Designing a minibinder for a Herbiconiux single-strand DNA-binding protein

This site posed a problem of mixed chemistry. Exposed hydrophobic side chains lay among charged groups and loop backbone, so a binder had to cover greasy surface while leaving polar atoms with water or a hydrogen-bonding partner. The target was a single-strand DNA-binding protein from Herbiconiux, possibly one domain of it, and the binder was a helical miniprotein of 78 residues.

Target sequence: MSTRTITGNLPADPEQITVGSIQITKFRVIENTGDYWRGEWVAHDTPTTHFVEARFELGQNALGSLNKGDAVIVIGAEHTKSWGDDTNRQYGRVLQAHHIGLDLARAKSGTTITTPN

Starting binder: MTRRDIEDRFSRILEAFERLQAQGKAASKEALQELIDQAEAAIDDIDRLEGVAEANKEIMKNYFRALIKNIREFKAKQ

A model of the two together, with the target as the first chain:
């Protein structure tokens, strides 16, 4: 498990799932990565997709506040999750969010930050 | 003790429960009861958190209560 800070945009609205009455807010964050080559930014062929989960009040706030396209900063603990049966297990990396903020460095013109009532 | 510590305890109990669920009928009832006891202890510890609004403490307790319910239902099938 490692602490990570990521930035990027949501490709879709957050979704809430319920696993045995436990509510989890899930969303993806697309981070465009690349390298400088001779003074020019060269994007990697495939953006990095982060799978983020949020629980407790943070999860409820994310569900009510975040929308498709939002630029965010997420701080959390990344770990491996698995699913499937013993003969067909699948694995993936999940970032369990501790803090979520709107990334004003990447906010689009005209974007308004509002608190739902 | 911090809010982060409590949230980490939830994750560890849930992960341990998921490993026991993967054992199916072989899952130990004693191991399941230990997880219930740990979640109940966390609920008691939440009341002692400083700097956390009472509404947020209730949300945290409800997450642990839901986890306990799931573990009890699975344990009852063993």
């Amino acid at each position: 498990m490692s602490t990570r800070t990521i930035t990027g945009n949501l490709p879709a609205d957050p979704e809430q799932i319920t696993v045995g009455s436990i509510q989890i807010t899930k969303f993806r964050v697309i981070e465009n990565t690349g390298d400088y080559w001779r003074g020019e930014w060269v994007a990697h062929d495939t953006p990095t997709t982060h799978f983020v989960e949020a629980r407790f009040e943070l999860g409820q706030n994310a569900l009510g506040s975040l929308n498709k396209g939002d630029a965010v900063i997420v701080i959390g603990a990344e770990h491996t999750k698995s699913w499937g049966d013993d003969t067909n297990r699948q694995y993936g990396r999940v970032l369990q969010a501790h803090h979520i903020g709107l990334d004003l460095a990447r906010a689009k013109s005209g974007t308004t930050i509002t608190t739902p009532n | 003790m911090t809010r982060r510590d409590i949230e980490d305890r939830f994750s560890r109990i849930l992960e341990a429960f998921e490993r026991l669920q993967a054992q199916g009928k072989a899952a130990s009832k004693e191991a399941l009861q230990e997880l219930i006891d740990q979640a109940e202890a966390a609920i008691d510890d939440i009341d002692r958190l400083e700097g956390v609004a009472e509404a947020n403490k209730e949300i945290m307790k409800n997450y642990f209560r839901a986890l306990i319910k799931n573990i009890r239902e699975f344990k009852a099938k063993q």

All structures here were computer models, and every effect on binding was predicted from those models rather than measured.

The binder presented helices 1 and 3 to the target. They met the target's Arg55 and Phe56 in a loop, Glu57 in the adjoining helix, a strand-and-loop stretch from Val19 to Gln23, and Gln96 and His98 on another strand. Each variant was made from the current lead, initially the starting binder, and compared with it.

Variant 1. Glutamate 7 to aspartate shortened a helix 1 side chain that rested against the target's Phe56. The substitution seemed to leave predicted affinity about where it was. Asp7 still touched Phe56 and added a salt bridge and a backbone hydrogen bond with the target's Arg55, while the binder's Ile6 and Met60 also reached Phe56. These additions brought no evident benefit, and the lead stayed the same.

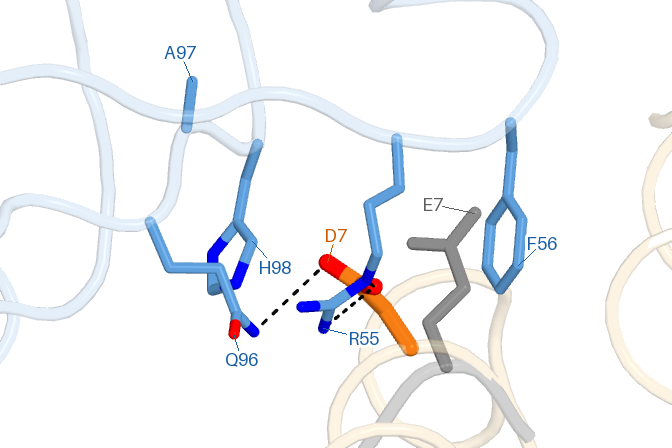
Glutamate 7 to aspartate, with the old side chain in gray, the new one in orange and target residues, including Arg55 and Phe56, in blue. These views use one predicted model apiece and draw its polar contacts as dashes; a bond that most other predictions lack is treated as absent in the text.

Variant 2. Phenylalanine 10 to asparagine replaced a helix 1 ring that lay against the target's Ile22, Arg55 and Phe56. This was expected to weaken the complex. Asn10 hydrogen-bonded to Arg55 and still touched Phe56, but lost Ile22. The binder shifted, bringing its Ile6, Asp8 and Leu14 to the target's Phe56, Gln96 and Val19, respectively. A small amide probably could not replace the ring's hydrophobic surface, and Phe10 was retained.

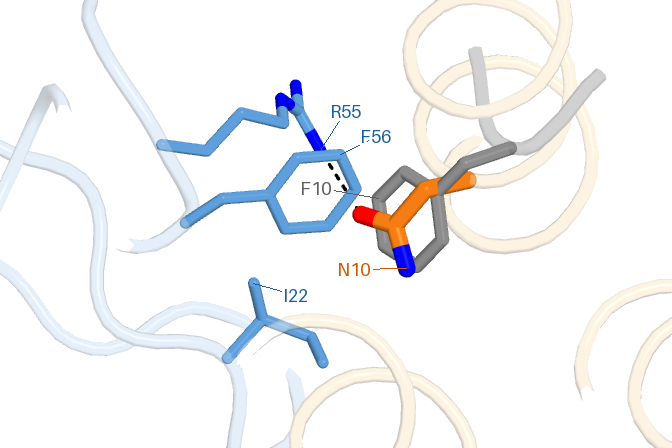
Phenylalanine 10 to asparagine, beside the target's Ile22, Arg55 and Phe56.

Variant 3. Valine 52 to glutamate put a charge on a binder loop residue that had no consistent contact with the target. The prediction was better binding, and this variant became the current lead. Glu52 sat near the target's Glu57, an ordinarily repulsive pairing, and the binder's Met60 settled against Phe56. That Met60 contact had also appeared in variant 1 without benefit, so the contacts did not readily explain the gain.

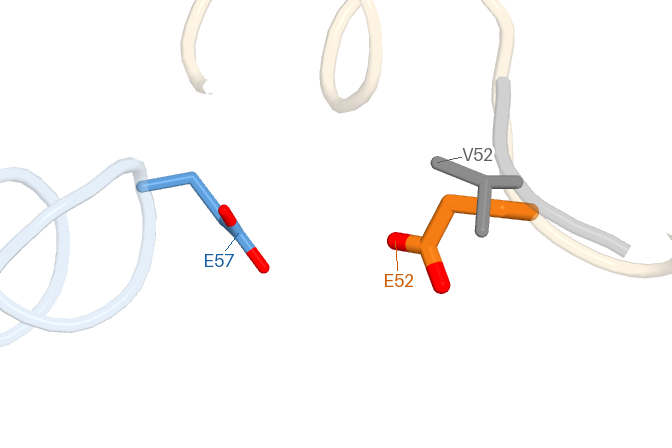
Valine 52 to glutamate, near the target's Glu57.

Variant 4. Serine 11 to glutamate altered a helix 1 residue that hydrogen-bonded to the target's Arg55 and Gln96. Modelled affinity came out much lower. Glu11 merely leaned on Gln96, the hydrogen bonds disappeared, and the binder's Met60 left Phe56. Although glutamate can pair with arginine, it was probably too long for a spot that suited a compact hydroxyl. Ser11 stayed.

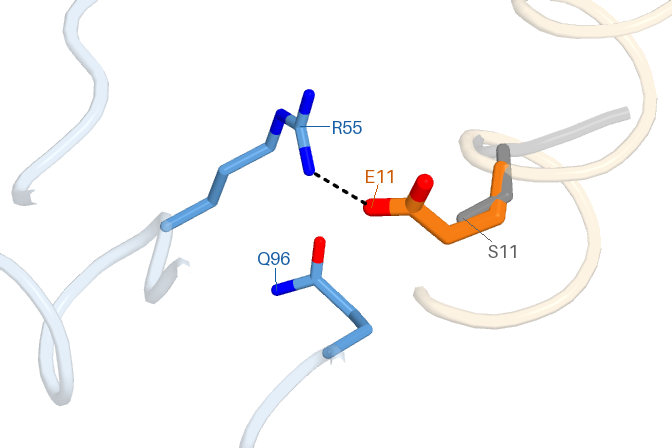
Serine 11 to glutamate, with the target's Arg55 and Gln96.

Variant 5. Asparagine 56 to lysine changed a binder residue in helix 3 that touched the target's Glu57. The complex was expected to be far weaker, and the substitution was dropped. The model could not place this binder reliably, leaving no new contacts to interpret. Lysine offered a complementary charge, but its longer chain may have fitted poorly where asparagine had sat.

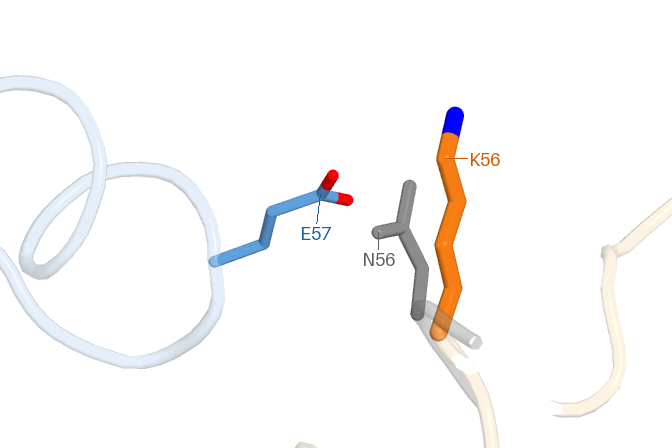
Asparagine 56 to lysine in the binder, next to the target's Glu57.

Variant 6. Arginine 3 to leucine replaced the helix 1 residue that formed a salt bridge with the target's Glu57. The likely result was much worse binding, so the lead kept Arg3. No dependable arrangement of the complex emerged. Leucine has neither the charge nor the reach of arginine, and presumably left the carboxylate without its partner.

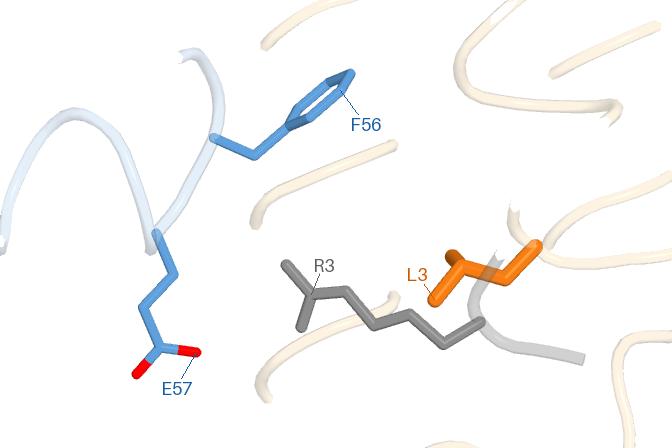
Arginine 3 to leucine, with the target's Phe56 and Glu57.

Variant 7. Isoleucine 59 to tyrosine enlarged a helix 3 side chain that, in the current lead, nestled against the target's Phe56, Glu57 and Gln60. Predicted affinity fell sharply, and the variant was set aside. The binder's position became uncertain. A space that accommodated a compact, branched hydrocarbon may have had no room for a rigid phenol ring.

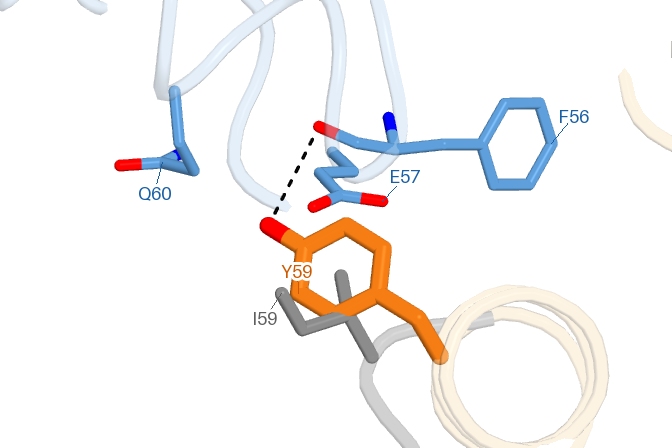
Isoleucine 59 to tyrosine, among the target's Phe56, Glu57 and Gln60.

Variant 8. Isoleucine 59 to arginine put a long, charged side chain at the same meeting point with the target's Phe56, Glu57 and Gln60. This too was expected to weaken the complex greatly, and Ile59 remained. Again the model found no convincing placement. Tyrosine and arginine are both larger and more polar than isoleucine, suggesting that a snug nonpolar fit mattered more than a possible pairing with Glu57.

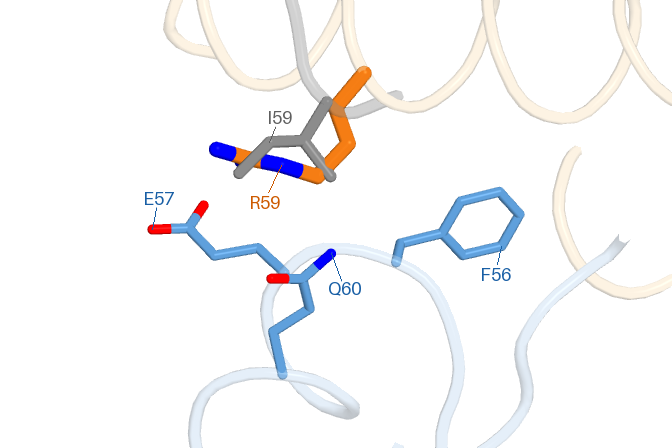
Arginine in place of isoleucine 59, facing the target's Phe56, Glu57 and Gln60.

Variant 9. Asparagine 70 to aspartate changed a helix 3 residue that touched the target's Gly20 and hydrogen-bonded to its backbone. Binding was predicted to improve, and this variant became the current lead, carrying Glu52 with it. Asp70 lay against Gly20 and Ser21 and hydrogen-bonded to both the backbone and side chain of Ser21, while the binder's Leu67 drew back from Ile22. A carboxylate is a strong hydrogen-bond acceptor and probably suited this loop's donors better than the amide had.

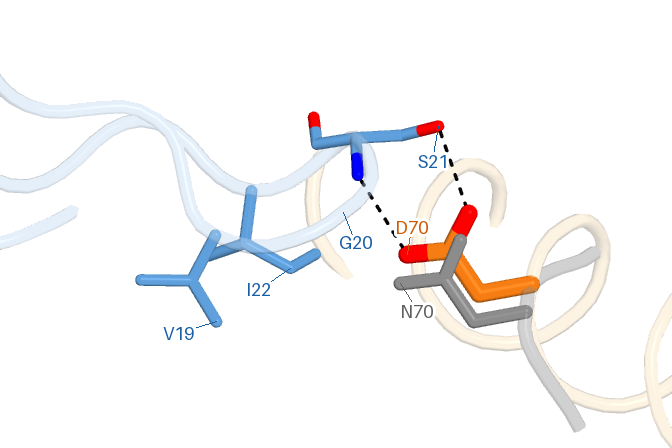
Asparagine 70 to aspartate, beside the target's Val19, Gly20, Ser21 and Ile22.

Variant 10. Tyrosine 63 to tryptophan replaced a helix 3 residue that contacted the target's Ile22, Arg55 and Phe56 and hydrogen-bonded to the backbone of Gln23 and Phe56. The substitution appeared to leave computed affinity far lower and was not kept. The model gave no trustworthy complex. Tryptophan is aromatic too, but it lacks the hydroxyl and has a different outline, so it probably could not reproduce tyrosine's combination of packing and hydrogen bonding.

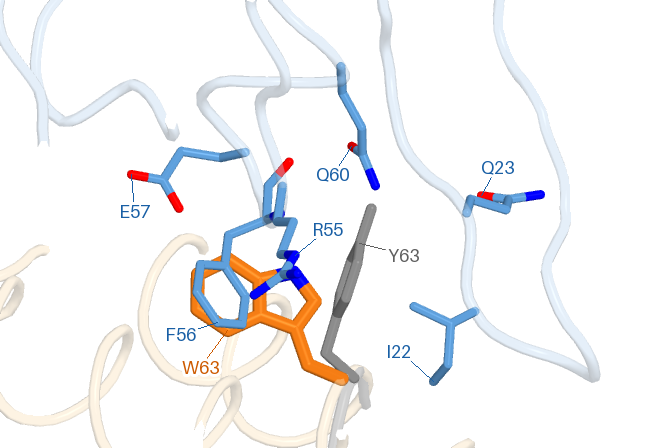
Tyrosine 63 to tryptophan, with the variant laid onto the earlier design's pose near the target's Ile22, Gln23, Arg55 and Phe56.

Variant 11. Glutamate 58 to arginine reversed a charge in helix 3, at a position with no lasting target contact. The complex was expected to be essentially unchanged, and the lead stood. Arg58 did not engage the target either, which probably explained why the sign of its charge mattered so little.

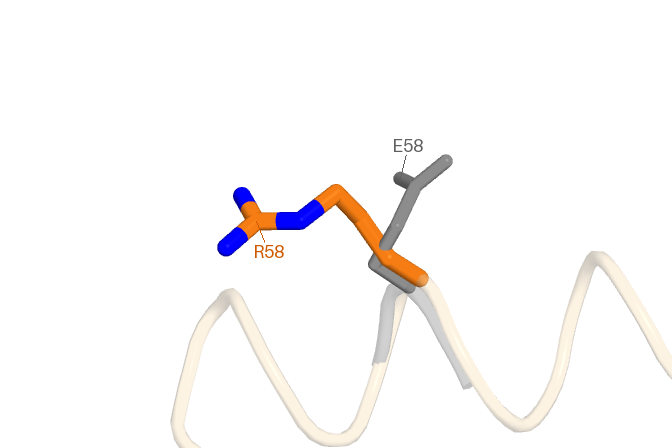
Glutamate 58 to arginine, with no target residue close enough to be drawn.

Variant 12. Leucine 14 to tryptophan enlarged a helix 1 residue that only grazed the target's Arg55. The prediction was little or no change in binding, so Leu14 stayed. Trp14 spread across the target's Val19, Ile22, Ile24 and Arg55. There was evidently room for the ring, but the contacts did not reveal why the extra coverage brought no gain.

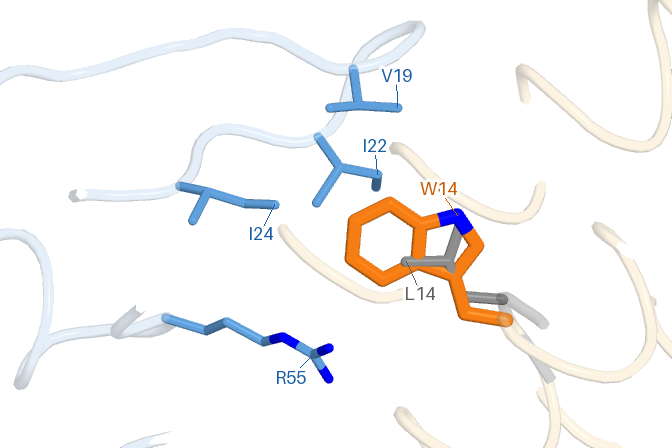
Leucine 14 to tryptophan, with the target's Val19, Ile22, Ile24 and Arg55.

Variant 13. Tyrosine 63 to leucine put a smaller, aliphatic side chain where the ring had met the target's Ile22, Arg55 and Phe56 and the hydroxyl could reach its backbone. Modelled affinity dropped steeply, and Tyr63 was retained. The binder could not be positioned with any certainty. Since a larger and a smaller hydrophobic residue both fared badly, tyrosine's particular shape and hydrogen bonding were probably what counted.

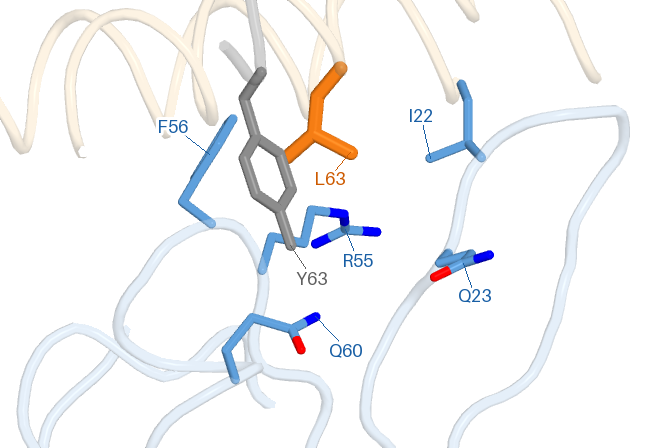
Tyrosine 63 to leucine, among the target's Ile22, Gln23, Arg55 and Phe56.

Variant 14. Lysine 69 to arginine preserved the charge of a helix 3 residue that just brushed the target's Ser21. This was expected to leave the complex about as strong as before, and it was not adopted. Arg69 made no persistent contact, suggesting that the position lay too far toward the rim to contribute much.

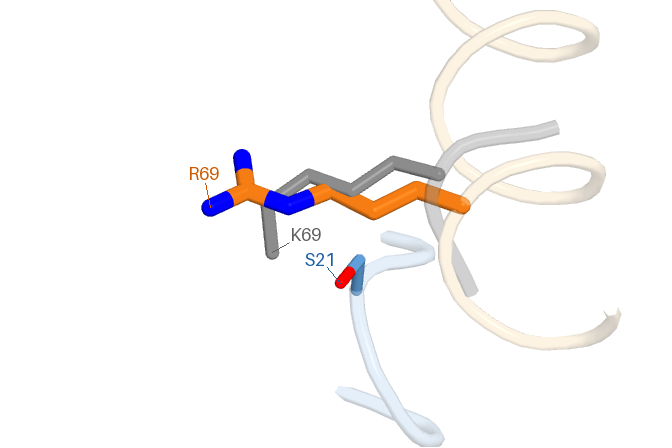
Lysine 69 to arginine, near the target's Ser21.

Variant 15. Arginine 3 to threonine exchanged the salt-bridge partner of the target's Glu57 for a short, polar residue. Much poorer binding was predicted, and the lead was unchanged. Thr3 had no stable contact with the target. Polarity alone seemed insufficient without the length and positive charge to engage Glu57.

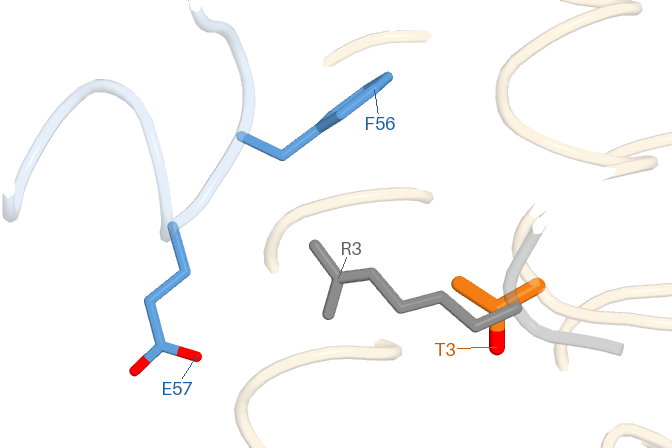
Arginine 3 to threonine, with the target's Phe56 and Glu57.

Variant 16. Leucine 67 to tryptophan added bulk to a helix 3 residue that now made only glancing contact with the target's Ile22. The substitution seemed to leave predicted affinity much lower and was discarded. Trp67 did lie against the target's Val19 and Ile22, so the contacts alone did not account for the loss. The large ring may have strained the fit of helix 3 against this stretch.

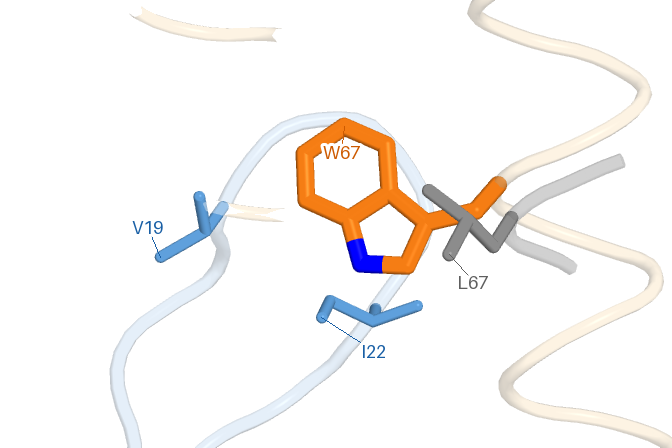
Leucine 67 to tryptophan, beside the target's Val19 and Ile22.

Variant 17. Arginine 3 to glycine removed altogether the side chain that paired with the target's Glu57. The complex was expected to weaken severely, and Arg3 stayed. No reliable binding geometry was found. Glycine can also loosen a helix, but the similar outcomes with leucine and threonine pointed to the missing salt bridge as the common cause.

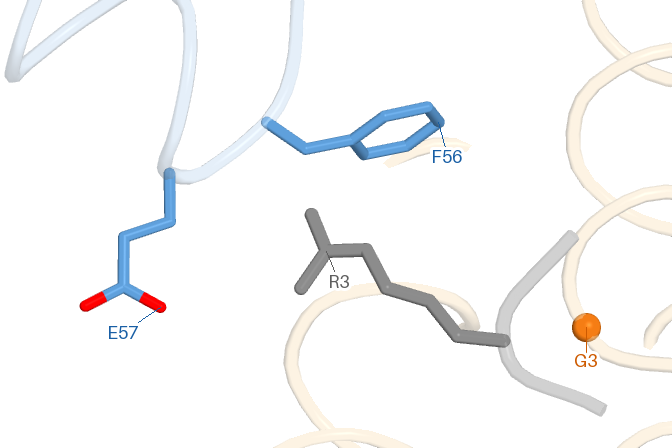
Arginine 3 to glycine, opposite the target's Phe56 and Glu57.

Variant 18. Phenylalanine 10 to glutamine placed a flexible amide where the ring had touched the target's Ile22, Arg55 and Phe56. The likely outcome was far worse binding, and it was not carried forward. Gln10 hydrogen-bonded to Arg55 and touched Phe56 but missed Ile22. The binder's Ile6 and Leu67 gained contacts with Phe56 and Ile22, respectively. However, its Ile59 left Gln60, and its Tyr63 lost both Arg55 and the Gln23 backbone hydrogen bond. The ring may therefore also have helped seat helix 3.

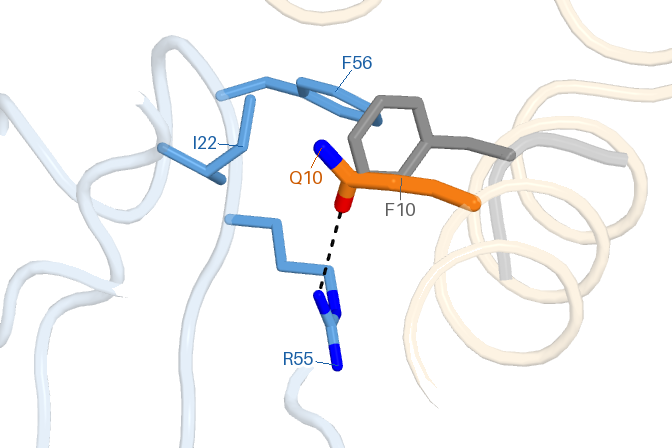
Phenylalanine 10 to glutamine, with the target's Ile22, Arg55 and Phe56.

Variant 19. Phenylalanine 10 to aspartate brought a negative charge to the same contact with the target's Ile22, Arg55 and Phe56. Computed affinity was lower, and Phe10 remained. Asp10 formed a salt bridge with Arg55 but touched neither hydrophobic residue, although the binder's Ile6 reached Phe56 and its Leu14 reached Ile22. The binder's Arg3 traded Glu57 for the backbone of the target's His98, Arg4 lost its hydrogen bond to His98, and Glu52 moved away from Glu57. As with the amides, a polar bond to Arg55 apparently could not make up for the ring.

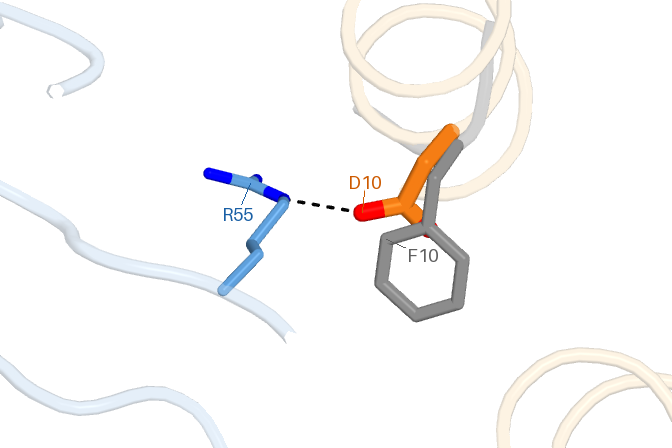
Phenylalanine 10 to aspartate, with the old binder laid onto the new pose beside the target's Arg55.

The best design overall was variant 9, which combined valine 52 to glutamate with asparagine 70 to aspartate. It was predicted to bind far better than the starting binder, and its interface was modelled with confidence.

Final binder: MTRRDIEDRFSRILEAFERLQAQGKAASKEALQELIDQAEAAIDDIDRLEGEAEANKEIMKNYFRALIKDIREFKAKQ

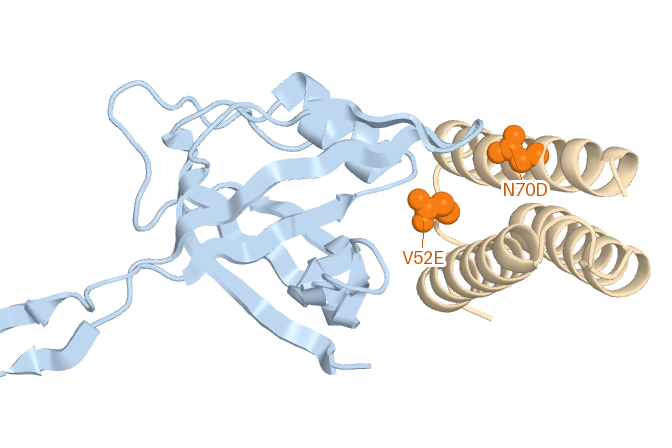
The whole final complex, with the target in pale blue, the binder in pale orange and the side chains that differ from the start as orange spheres.

The predictions favored a closely fitted hydrophobic center over the target's Ile22, Arg55 and Phe56. The binder supplied it with an aromatic ring at Phe10, a ring with a hydroxyl for the target's backbone at Tyr63, and a compact nonpolar side chain at Ile59 beside Phe56. Around that center, they favored a long, positive Arg3 for the target's Glu57, a short Asn56 beside that same glutamate, a small Ser11 hydroxyl for Arg55 and Gln96, and an Asp70 carboxylate for Ser21. Glu52 was also preferred to valine, for reasons that remained unclear. The binder's Arg4, Met60 and Ala66 touched the target's His98, Phe56 and Ser21, respectively, but were never varied.

The substitutions tried at binder positions 7, 14, 58 and 69 made little predicted difference. The models argued against removing Arg3, making position 10 polar, replacing Tyr63, or enlarging positions 11, 56, 59 and 67, even when the new side chain offered an attractive charge or more surface to bury.